Biochemist: What surface does this minibinder cover on its target, a bacterial glyoxalase-like domain?

The target is: MSRVQLAINVTDIDSAVIFYSKLFATEVNKRKPGYANFEIAEPPLKLVLIEGPEGGTLNHLGVETETTAQVQEAETRLSETGLETTGVDDTVCCFAEKTETWVTDPDGAKWEWYVKTGDADQMSLHNRGTESSEGTACCG

The 64-residue starting design is: ELFLFRIFKKALLLQLKLILREIKEKTGDEEYYKKAKKILEKKYSDFLKYAAKMFEENGKLFGQ

Folding the sequences together gives this model.
């Protein structure tokens, strides 16, 4: 089943991990410098915490899919309705290998449909020097 | 902080819609769908009330 992703900016990742662990009664799933995520079963949610200078703001939204085919299906549906997507890309972001597509809503919020295909030890793809486009929000 | 809770609530309500859509697509039993919907709506409502109280503790919810 697909799971909604909520990625938020926090100023103190340690304090944020403590709070959300209590709120969701769930231990942190992945923790790296400036990054943490939770895979929450009840209610289902992928929660992503990104450390930065200001907290309590939205970084991005998304839908975590189960399969690469579901990402492709989502991109096709979104594109056929007239929305501009980034196409289907394989990338490394937020310490993960993933297949993804993005759209931007009318207010500028970024929405990612993605599936995690593996782990990585880097925060963003452009740190690796590949040809993918550069983005400010790529974590999932 | 109130703004963050609004975003949080919208994300959870979207998740509820996705669950209900999947149940509806997979079941041919309208009675089962209606019962599941009522149960899930109450579970989400109860969780959001709990979460609102946790966020209302102001900065103390982030410190211990």
């Amino acid at each position: 089943m697909s799971r909604v992703q909520l990625a938020i900016n926090v100023t103190d990742i340690d304090s944020a991990v403590i709070f959300y662990s209590k709120l969701f009664a769930t231990e942190v799933n992945k923790r790296k410098p400036g990054y943490a995520n939770f895979e929450i079963a009840e209610p289902p949610l992928k929660l992503v915490l990104i450390e930065g200078p200001e907290g309590g703001t939205l970084n991005h939204l998304g839908v975590e899919t189960e399969t690469t085919a579901q990402v492709q299906e989502a991109e096709t549906r979104l594109s056929e309705t007239g929305l501009e997507t980034t196409g289907v890309d394989d990338t490394v972001c937020c310490f993960a290998e993933k297949t993804e597509t993005w759209v931007t809503d009318p207010d500028g919020a970024k929405w990612e449909w993605y599936v995690k295909t593996g782990d990585a030890d880097q925060m963003s793809l452009h740190n690796r020097g590949t040809e993918s486009s550069e983005g400010t929000a790529c974590c999932g | 902080e109130l703004f963050l809770f609004r975003i949080f609530k919208k994300a959870l309500l979207l998740q509820l819609k996705l669950i209900l859509r999947e149940i509806k697509e997979k079941t041919g039993d309208e009675e089962y769908y209606k019962k599941a919907k009522k149960i899930l709506e109450k579970k989400y409502s109860d969780f959001l009330k709990y979460a609102a109280k946790m966020f209302e503790e102001n900065g103390k919810l982030f410190g211990q």

Structural biologist: A largely hydrophobic one. The binder's first helix lies along the target strand carrying Val4, Leu6 and Ile8, its second covers the target helix bearing Phe19, Leu23 and Phe24, and both reach the target loop around Pro43. All structures and binding outcomes here are computed predictions, not measurements.

Biochemist: Start with three binder mutations: Phe3 to Tyr, Leu12 to Phe and Phe62 to Ser. On the target, the old residues respectively graze Gly56, meet Pro43 and Leu45, and rest on Phe19.

Structural biologist: The predicted effect is neutral, so the start remains the running best. Binder Phe12 adds target Phe24, while Ser62 has no lasting contact. Gains and losses may cancel.

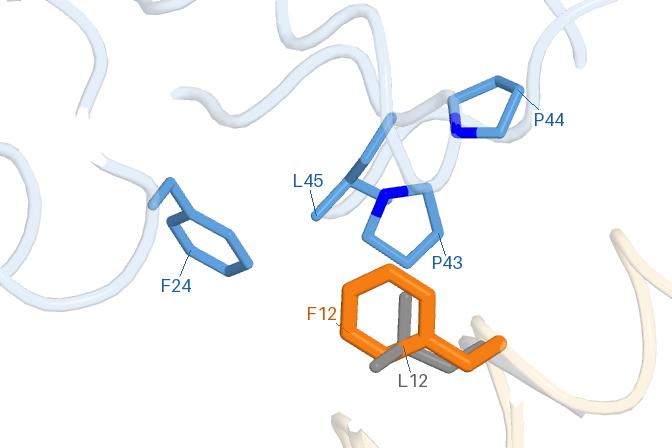
Binder Leu12 to Phe, with the old side chain gray, the new one orange and target Phe24, Pro43, Pro44 and Leu45 blue. The close-ups each come from a single predicted structure, whose polar contacts are dashed; some don't hold up in repeat predictions, and the text doesn't count them.

Biochemist: What about Leu4 to Gln, Phe47 to Met and Leu61 to Trp? Leu4 touches target Ile8 and Gly56, Phe47 spans target Leu23, Phe24 and Pro43, and Leu61 meets target Phe19.

Structural biologist: This variant is expected to be a far weaker binder, and it cannot be placed reliably. Putting a polar group against target Ile8 may contribute, but no mutation is isolated.

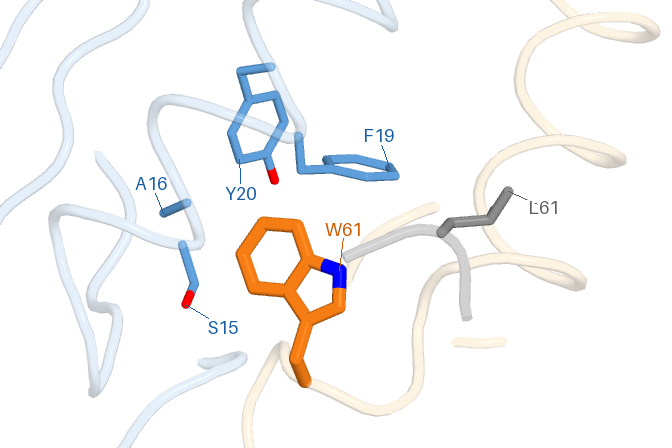
Binder Leu61 to Trp near target Ser15, Ala16, Phe19 and Tyr20, with the old binder overlaid on the new pose.

Biochemist: And Leu4 to Tyr alone, at that spot beside target Ile8 and Gly56?

Structural biologist: It underperforms in silico. The tyrosine hydrogen-bonds to the backbone of target Asn9 and Gly56, but contacts elsewhere lapse, including binder Leu12 with target Leu45. Accommodating the ring may shift the helix.

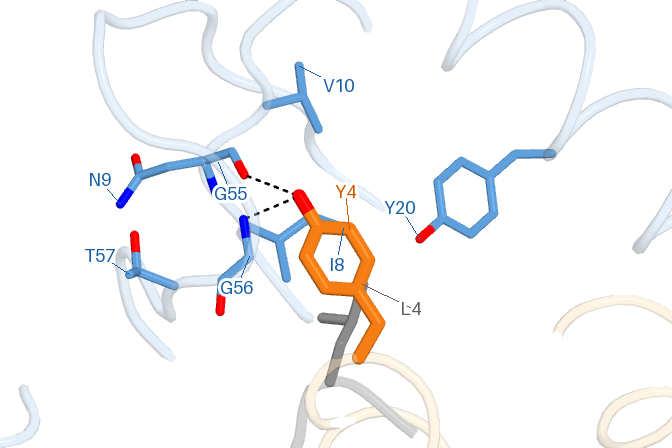
Binder Leu4 to Tyr among target Ile8, Asn9, Val10, Gly55 and Gly56.

Biochemist: Take Ala11 to Ile, Gln15 to Trp and Phe62 to Trp. Ala11 sits on target Leu6 and Phe62 on target Phe19, while Gln15 touches target Pro44 and hydrogen-bonds to the backbone of target Val4.

Structural biologist: Together they are predicted to destabilize the complex. Binder Trp15 lies on target Pro43 and Pro44 without that hydrogen bond, and Ile11 makes only glancing contacts. The added bulk may keep the first helix from seating.

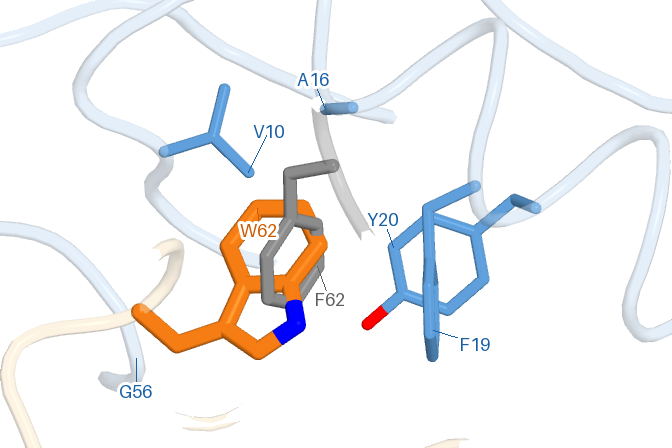
Binder Phe62 to Trp near target Phe19 and Tyr20, with the old binder overlaid on the new pose.

Biochemist: Binder Leu61 rests on target Phe19. What does Leu61 to Phe do?

Structural biologist: Predicted binding is about unchanged. The new ring finds no consistent partner on the target, which suggests this position's contact is dispensable.

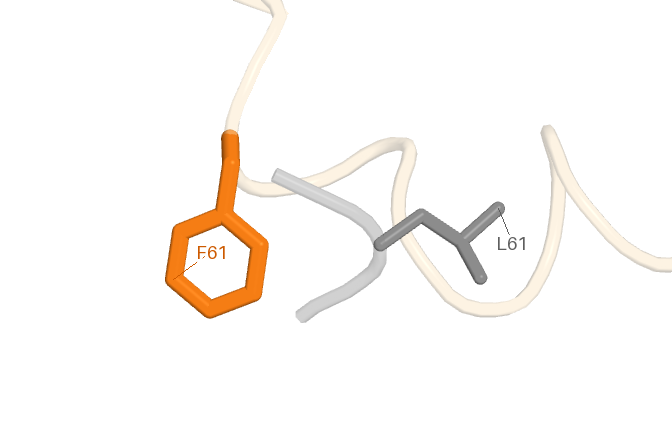
Binder Leu61 to Phe, with the old binder overlaid on the new pose and no target residue close enough to draw.

Biochemist: How about Phe8 to Leu, Glu22 to Asn and Phe55 to Val? Phe8 contacts target Leu6, Leu23 and Phe24, Glu22 meets target Met1, and Phe55 covers target Phe19, Tyr20 and Leu23.

Structural biologist: The predicted effect is negative. Binder Leu8 lacks the contact with target Leu23, and Val55 only brushes target Phe19. Thinner hydrophobic packing is a plausible cause.

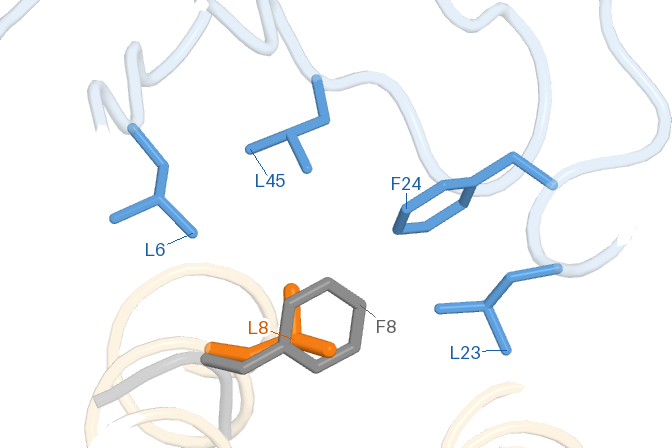
Binder Phe8 to Leu among target Leu6, Leu23, Phe24 and Leu45.

Biochemist: Consider Phe8 to Tyr, Phe47 to Gly and Phe62 to Asn. The first two phenylalanines share target Leu23 and Phe24, and the third meets target Phe19.

Structural biologist: These are predicted to destabilize the complex greatly, and the binder's placement becomes uncertain. Glycine removes a side chain and favors helices poorly, while the other mutations bring polar groups to a greasy surface. Any of that could contribute.

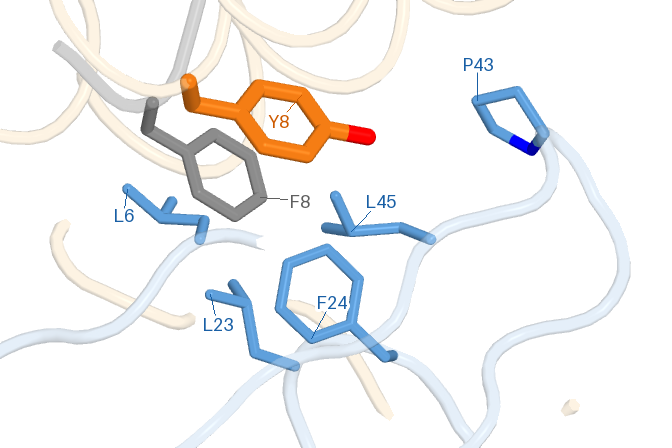
Binder Phe8 to Tyr near target Leu6, Leu23, Phe24 and Pro43.

Biochemist: Binder Ala51 only grazes target Leu23. What happens with Ala51 to Gln?

Structural biologist: The variant underperforms badly in silico. The glutamine contacts target Leu23, but binder Phe8 and Phe47 both lose that residue. A longer side chain probably crowds its neighbors away.

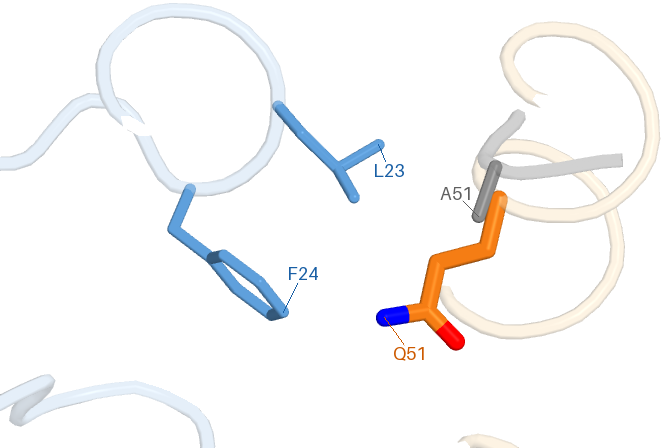
Binder Ala51 to Gln beside target Leu23 and Phe24.

Biochemist: What about Leu4 to Ile, where the leucine touches target Ile8 and Gly56?

Structural biologist: The predicted effect is positive, and this becomes the running best. Isoleucine keeps both contacts and adds target Thr57. Branching closer to the backbone may fit this patch better without adding volume.

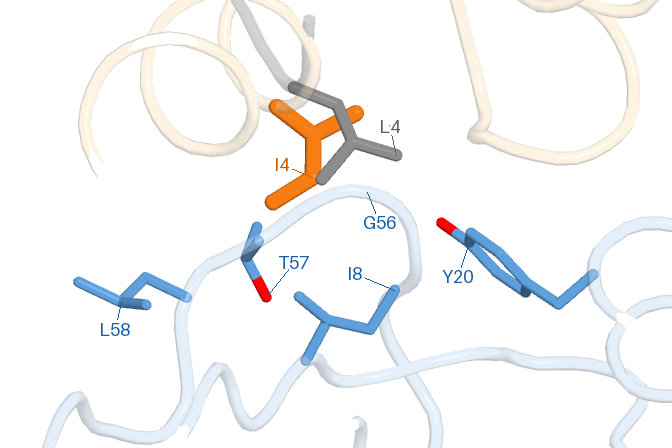
Binder Leu4 to Ile among target Ile8, Gly56, Thr57 and Leu58.

Biochemist: With Ile4 in place, take Glu22 to Arg, Met54 to Ser and Phe62 to Leu. Glu22 meets target Met1, Met54 covers target Phe19 and Leu23, and Phe62 now reaches target Phe19, Tyr20 and Gly56.

Structural biologist: A much weaker binder is expected. Arg22 still touches target Met1, but binder Ser54 and Leu62 each retain only target Phe19. Reduced coverage of the target helix may be responsible.

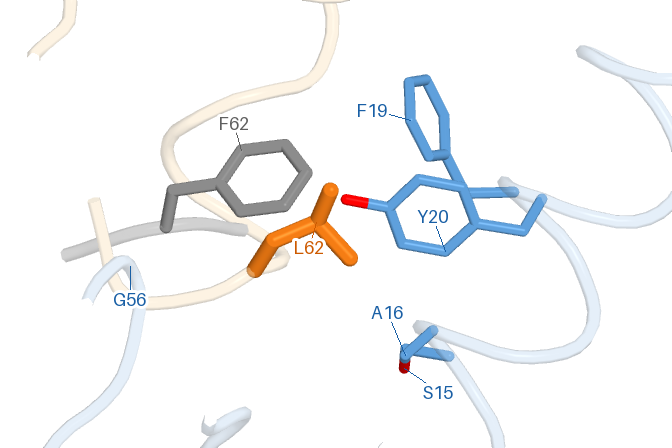
Binder Phe62 to Leu near target Phe19, Tyr20 and Gly56.

Biochemist: And Gln15 to Ser? The glutamine lies against target Val4 and Pro44, hydrogen-bonding to the Val4 backbone.

Structural biologist: It roughly ties in silico and is not carried forward. Serine still touches target Val4 and hydrogen-bonds to the backbone of target Pro44 instead, so one polar link may substitute for another.

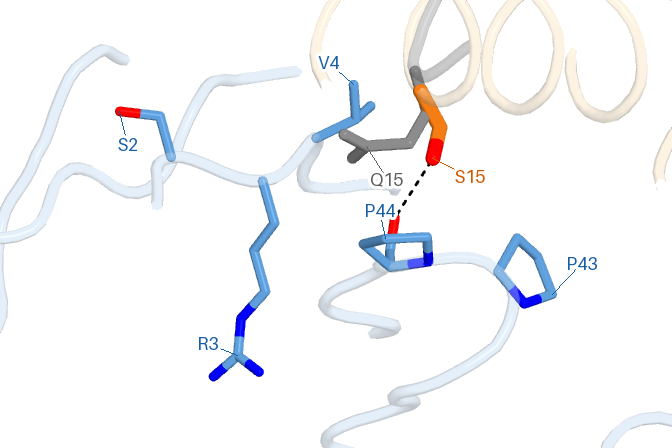
Binder Gln15 to Ser near target Ser2, Val4 and Pro44.

Biochemist: What does Phe55 to Ile do, given that the ring covers target Phe19, Tyr20 and Leu23?

Structural biologist: It is predicted to destabilize the complex. Isoleucine keeps only target Phe19, and a short, branched side chain may fill this space poorly.

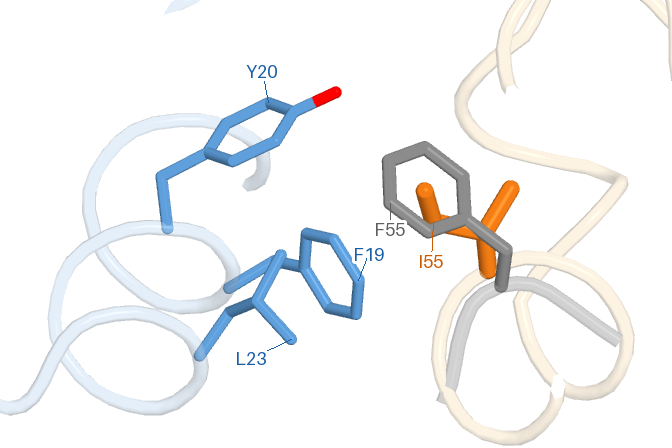
Binder Phe55 to Ile beside target Phe19, Tyr20 and Leu23.

Biochemist: Consider Ile4 to Val, Glu22 to His and Phe62 to Gln. Ile4 contacts target Ile8, Gly56 and Thr57, Glu22 meets target Met1, and Phe62 touches target Phe19, Tyr20 and Gly56.

Structural biologist: The predicted effect is strongly negative. His22 keeps target Met1, but binder Val4 merely skims the surface and Gln62 makes no lasting contact. Loosening two neighboring hydrophobic contacts at once is the likely cost.

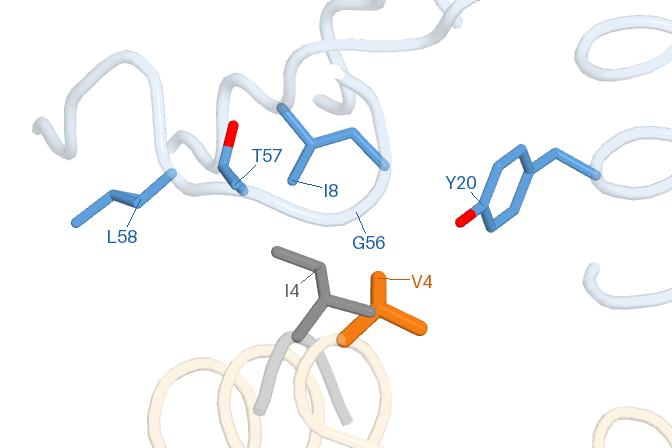
Binder Ile4 to Val among target Ile8, Tyr20, Gly56 and Thr57.

Biochemist: Binder Leu18 lightly brushes target Val4. How does Leu18 to Met fare?

Structural biologist: It outperforms in silico, so the running best now carries Ile4 and Met18. The methionine settles against target Ser2, perhaps because its longer, flexible chain can reach the target's N-terminal segment.

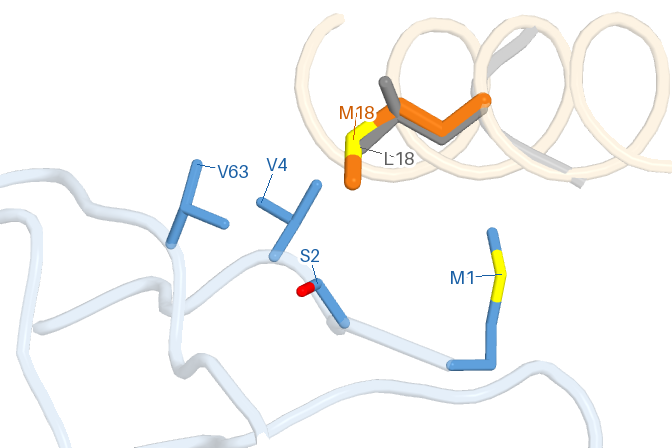
Binder Leu18 to Met near target Met1, Ser2, Val4 and Val63.

Biochemist: What about Ala51 to Tyr, where the alanine just reaches target Leu23?

Structural biologist: That variant is expected to be a far weaker binder. Tyrosine contacts target Leu23, Phe24 and Pro43, yet binder Phe8 loses target Leu23 and binder Leu12 loses target Leu45. Glutamine causes the same two losses, suggesting that bulk here wedges the interface apart.

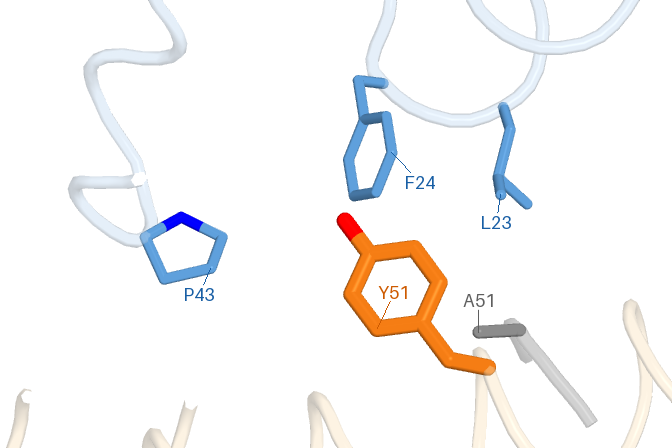
Binder Ala51 to Tyr beside target Leu23, Phe24 and Pro43.

Biochemist: Take Gln15 to Leu, Glu22 to Tyr and Asn58 to Met. Gln15 now hydrogen-bonds to the backbone of target Ser2 and Val4, Glu22 meets target Met1, and Asn58 touches target Phe19.

Structural biologist: A large destabilization is predicted, with no dependable binding arrangement. Leucine's side chain cannot form those hydrogen bonds, which may matter, though the other mutations could share the blame.

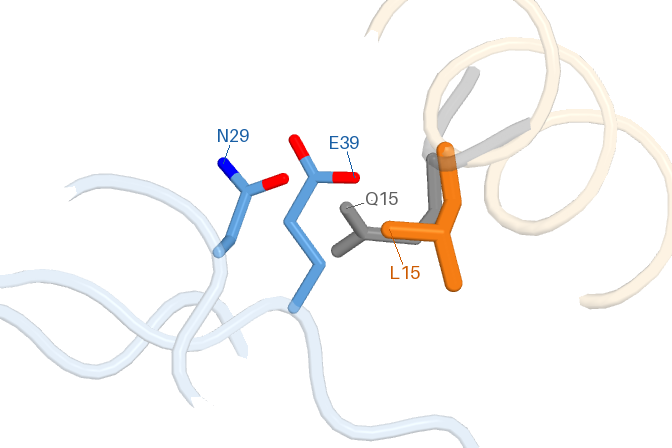
Binder Gln15 to Leu near target Asn29 and Glu39, with the old binder overlaid on the new pose.

Biochemist: And Ile4 to Lys, Gln15 to Phe and Met18 to Leu? Ile4 sits on target Ile8, Gly56 and Thr57, Gln15 makes those backbone bonds, and Met18 meets target Ser2.

Structural biologist: The variant underperforms by a wide margin in silico, and its position is too uncertain to read contacts from. A charge on a hydrophobic patch, lost hydrogen bonds and the reversal of a favorable mutation could all contribute.

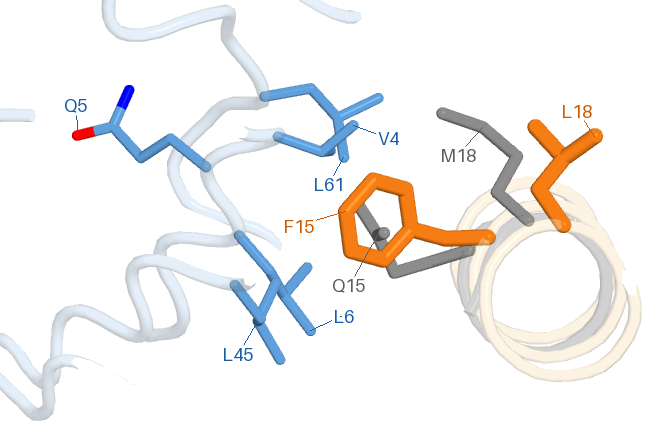
Binder Gln15 to Phe and Met18 to Leu near target Val4, Gln5, Leu6 and Leu45, with the old binder overlaid on the new pose.

Biochemist: In the running best, Phe55 touches target Phe19 and Tyr20. What about Phe55 to Met?

Structural biologist: The predicted effect is about neutral, so phenylalanine stays. Methionine retains only target Phe19, just as isoleucine does, so those contacts don't explain why it is better tolerated. Its flexibility may help.

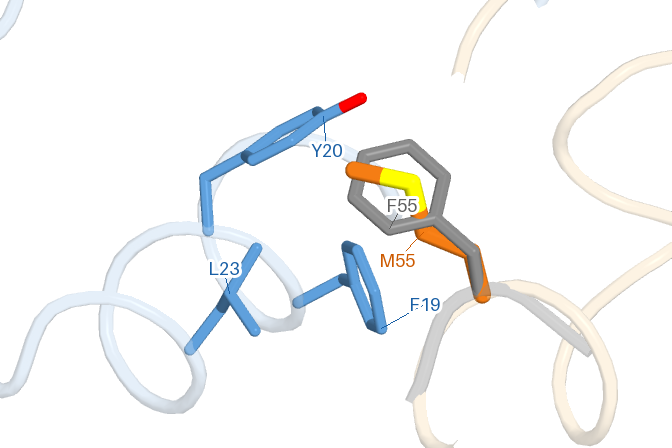
Binder Phe55 to Met beside target Phe19, Tyr20 and Leu23.

Biochemist: Consider Phe8 to Met, Met54 to Glu and Glu57 to Lys. Phe8 contacts target Leu6, Leu23 and Phe24, Met54 covers target Phe19 and Leu23, and Glu57 has no regular target partner.

Structural biologist: Together they are predicted to stabilize the complex, and all three enter the running best. Met8 keeps target Leu6 and Phe24, Glu54 retains both of methionine's partners, and Lys57 stays off the target. The contacts don't explain the gain. Binder Glu54 and Lys57 might pair along their helix, but no single mutation can be credited.

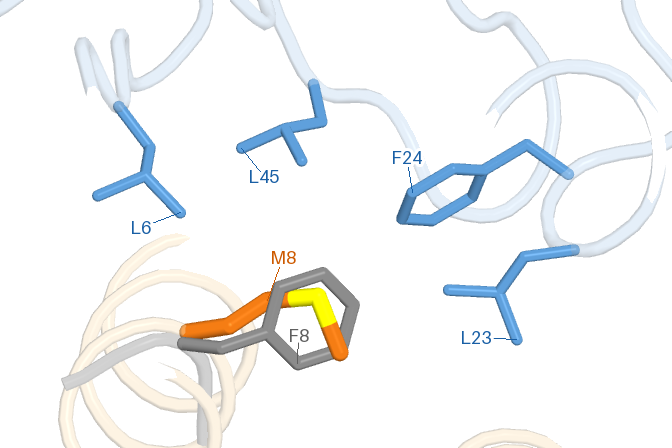
Binder Phe8 to Met among target Leu6, Leu23, Phe24 and Leu45.

Biochemist: Which design ranks best overall?

Structural biologist: That one, which is expected to be a far stronger binder than the start. It combines Leu4 to Ile, Phe8 to Met, Leu18 to Met, Met54 to Glu and Glu57 to Lys.

Its sequence is: ELFIFRIMKKALLLQLKMILREIKEKTGDEEYYKKAKKILEKKYSDFLKYAAKEFEKNGKLFGQ

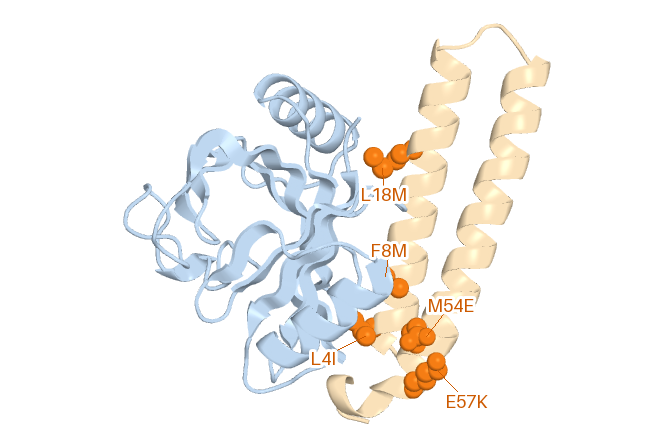
The final complex, with the target pale blue, the binder pale orange and the side chains that differ from the start as orange spheres.

Biochemist: So what does this target want from a binder?

Structural biologist: The predictions favor well-fitted hydrophobic side chains along the binder's first helix: isoleucine at 4 against target Ile8, methionine or phenylalanine at 8 against target Leu6 and Phe24, leucine at 12 against target Pro43 and Leu45, and methionine at 18 reaching target Ser2. At 15, they favor a polar residue that can hydrogen-bond to the target backbone, either glutamine or serine.

On the second helix, the favored design has phenylalanines at 47, 55 and 62 covering target Phe24, Phe19 and Tyr20, with methionine tolerated at 55. Binder Tyr50 hydrogen-bonds to the backbone of target Lys22 and Leu23, and binder Lys43 forms a salt bridge with target Glu42.

The predictions disfavor tyrosine at 4, short branched residues at 55, and combinations that strip several hydrophobic contacts. They also favor keeping alanine at 51, where larger residues make new contacts but appear to dislodge more useful ones.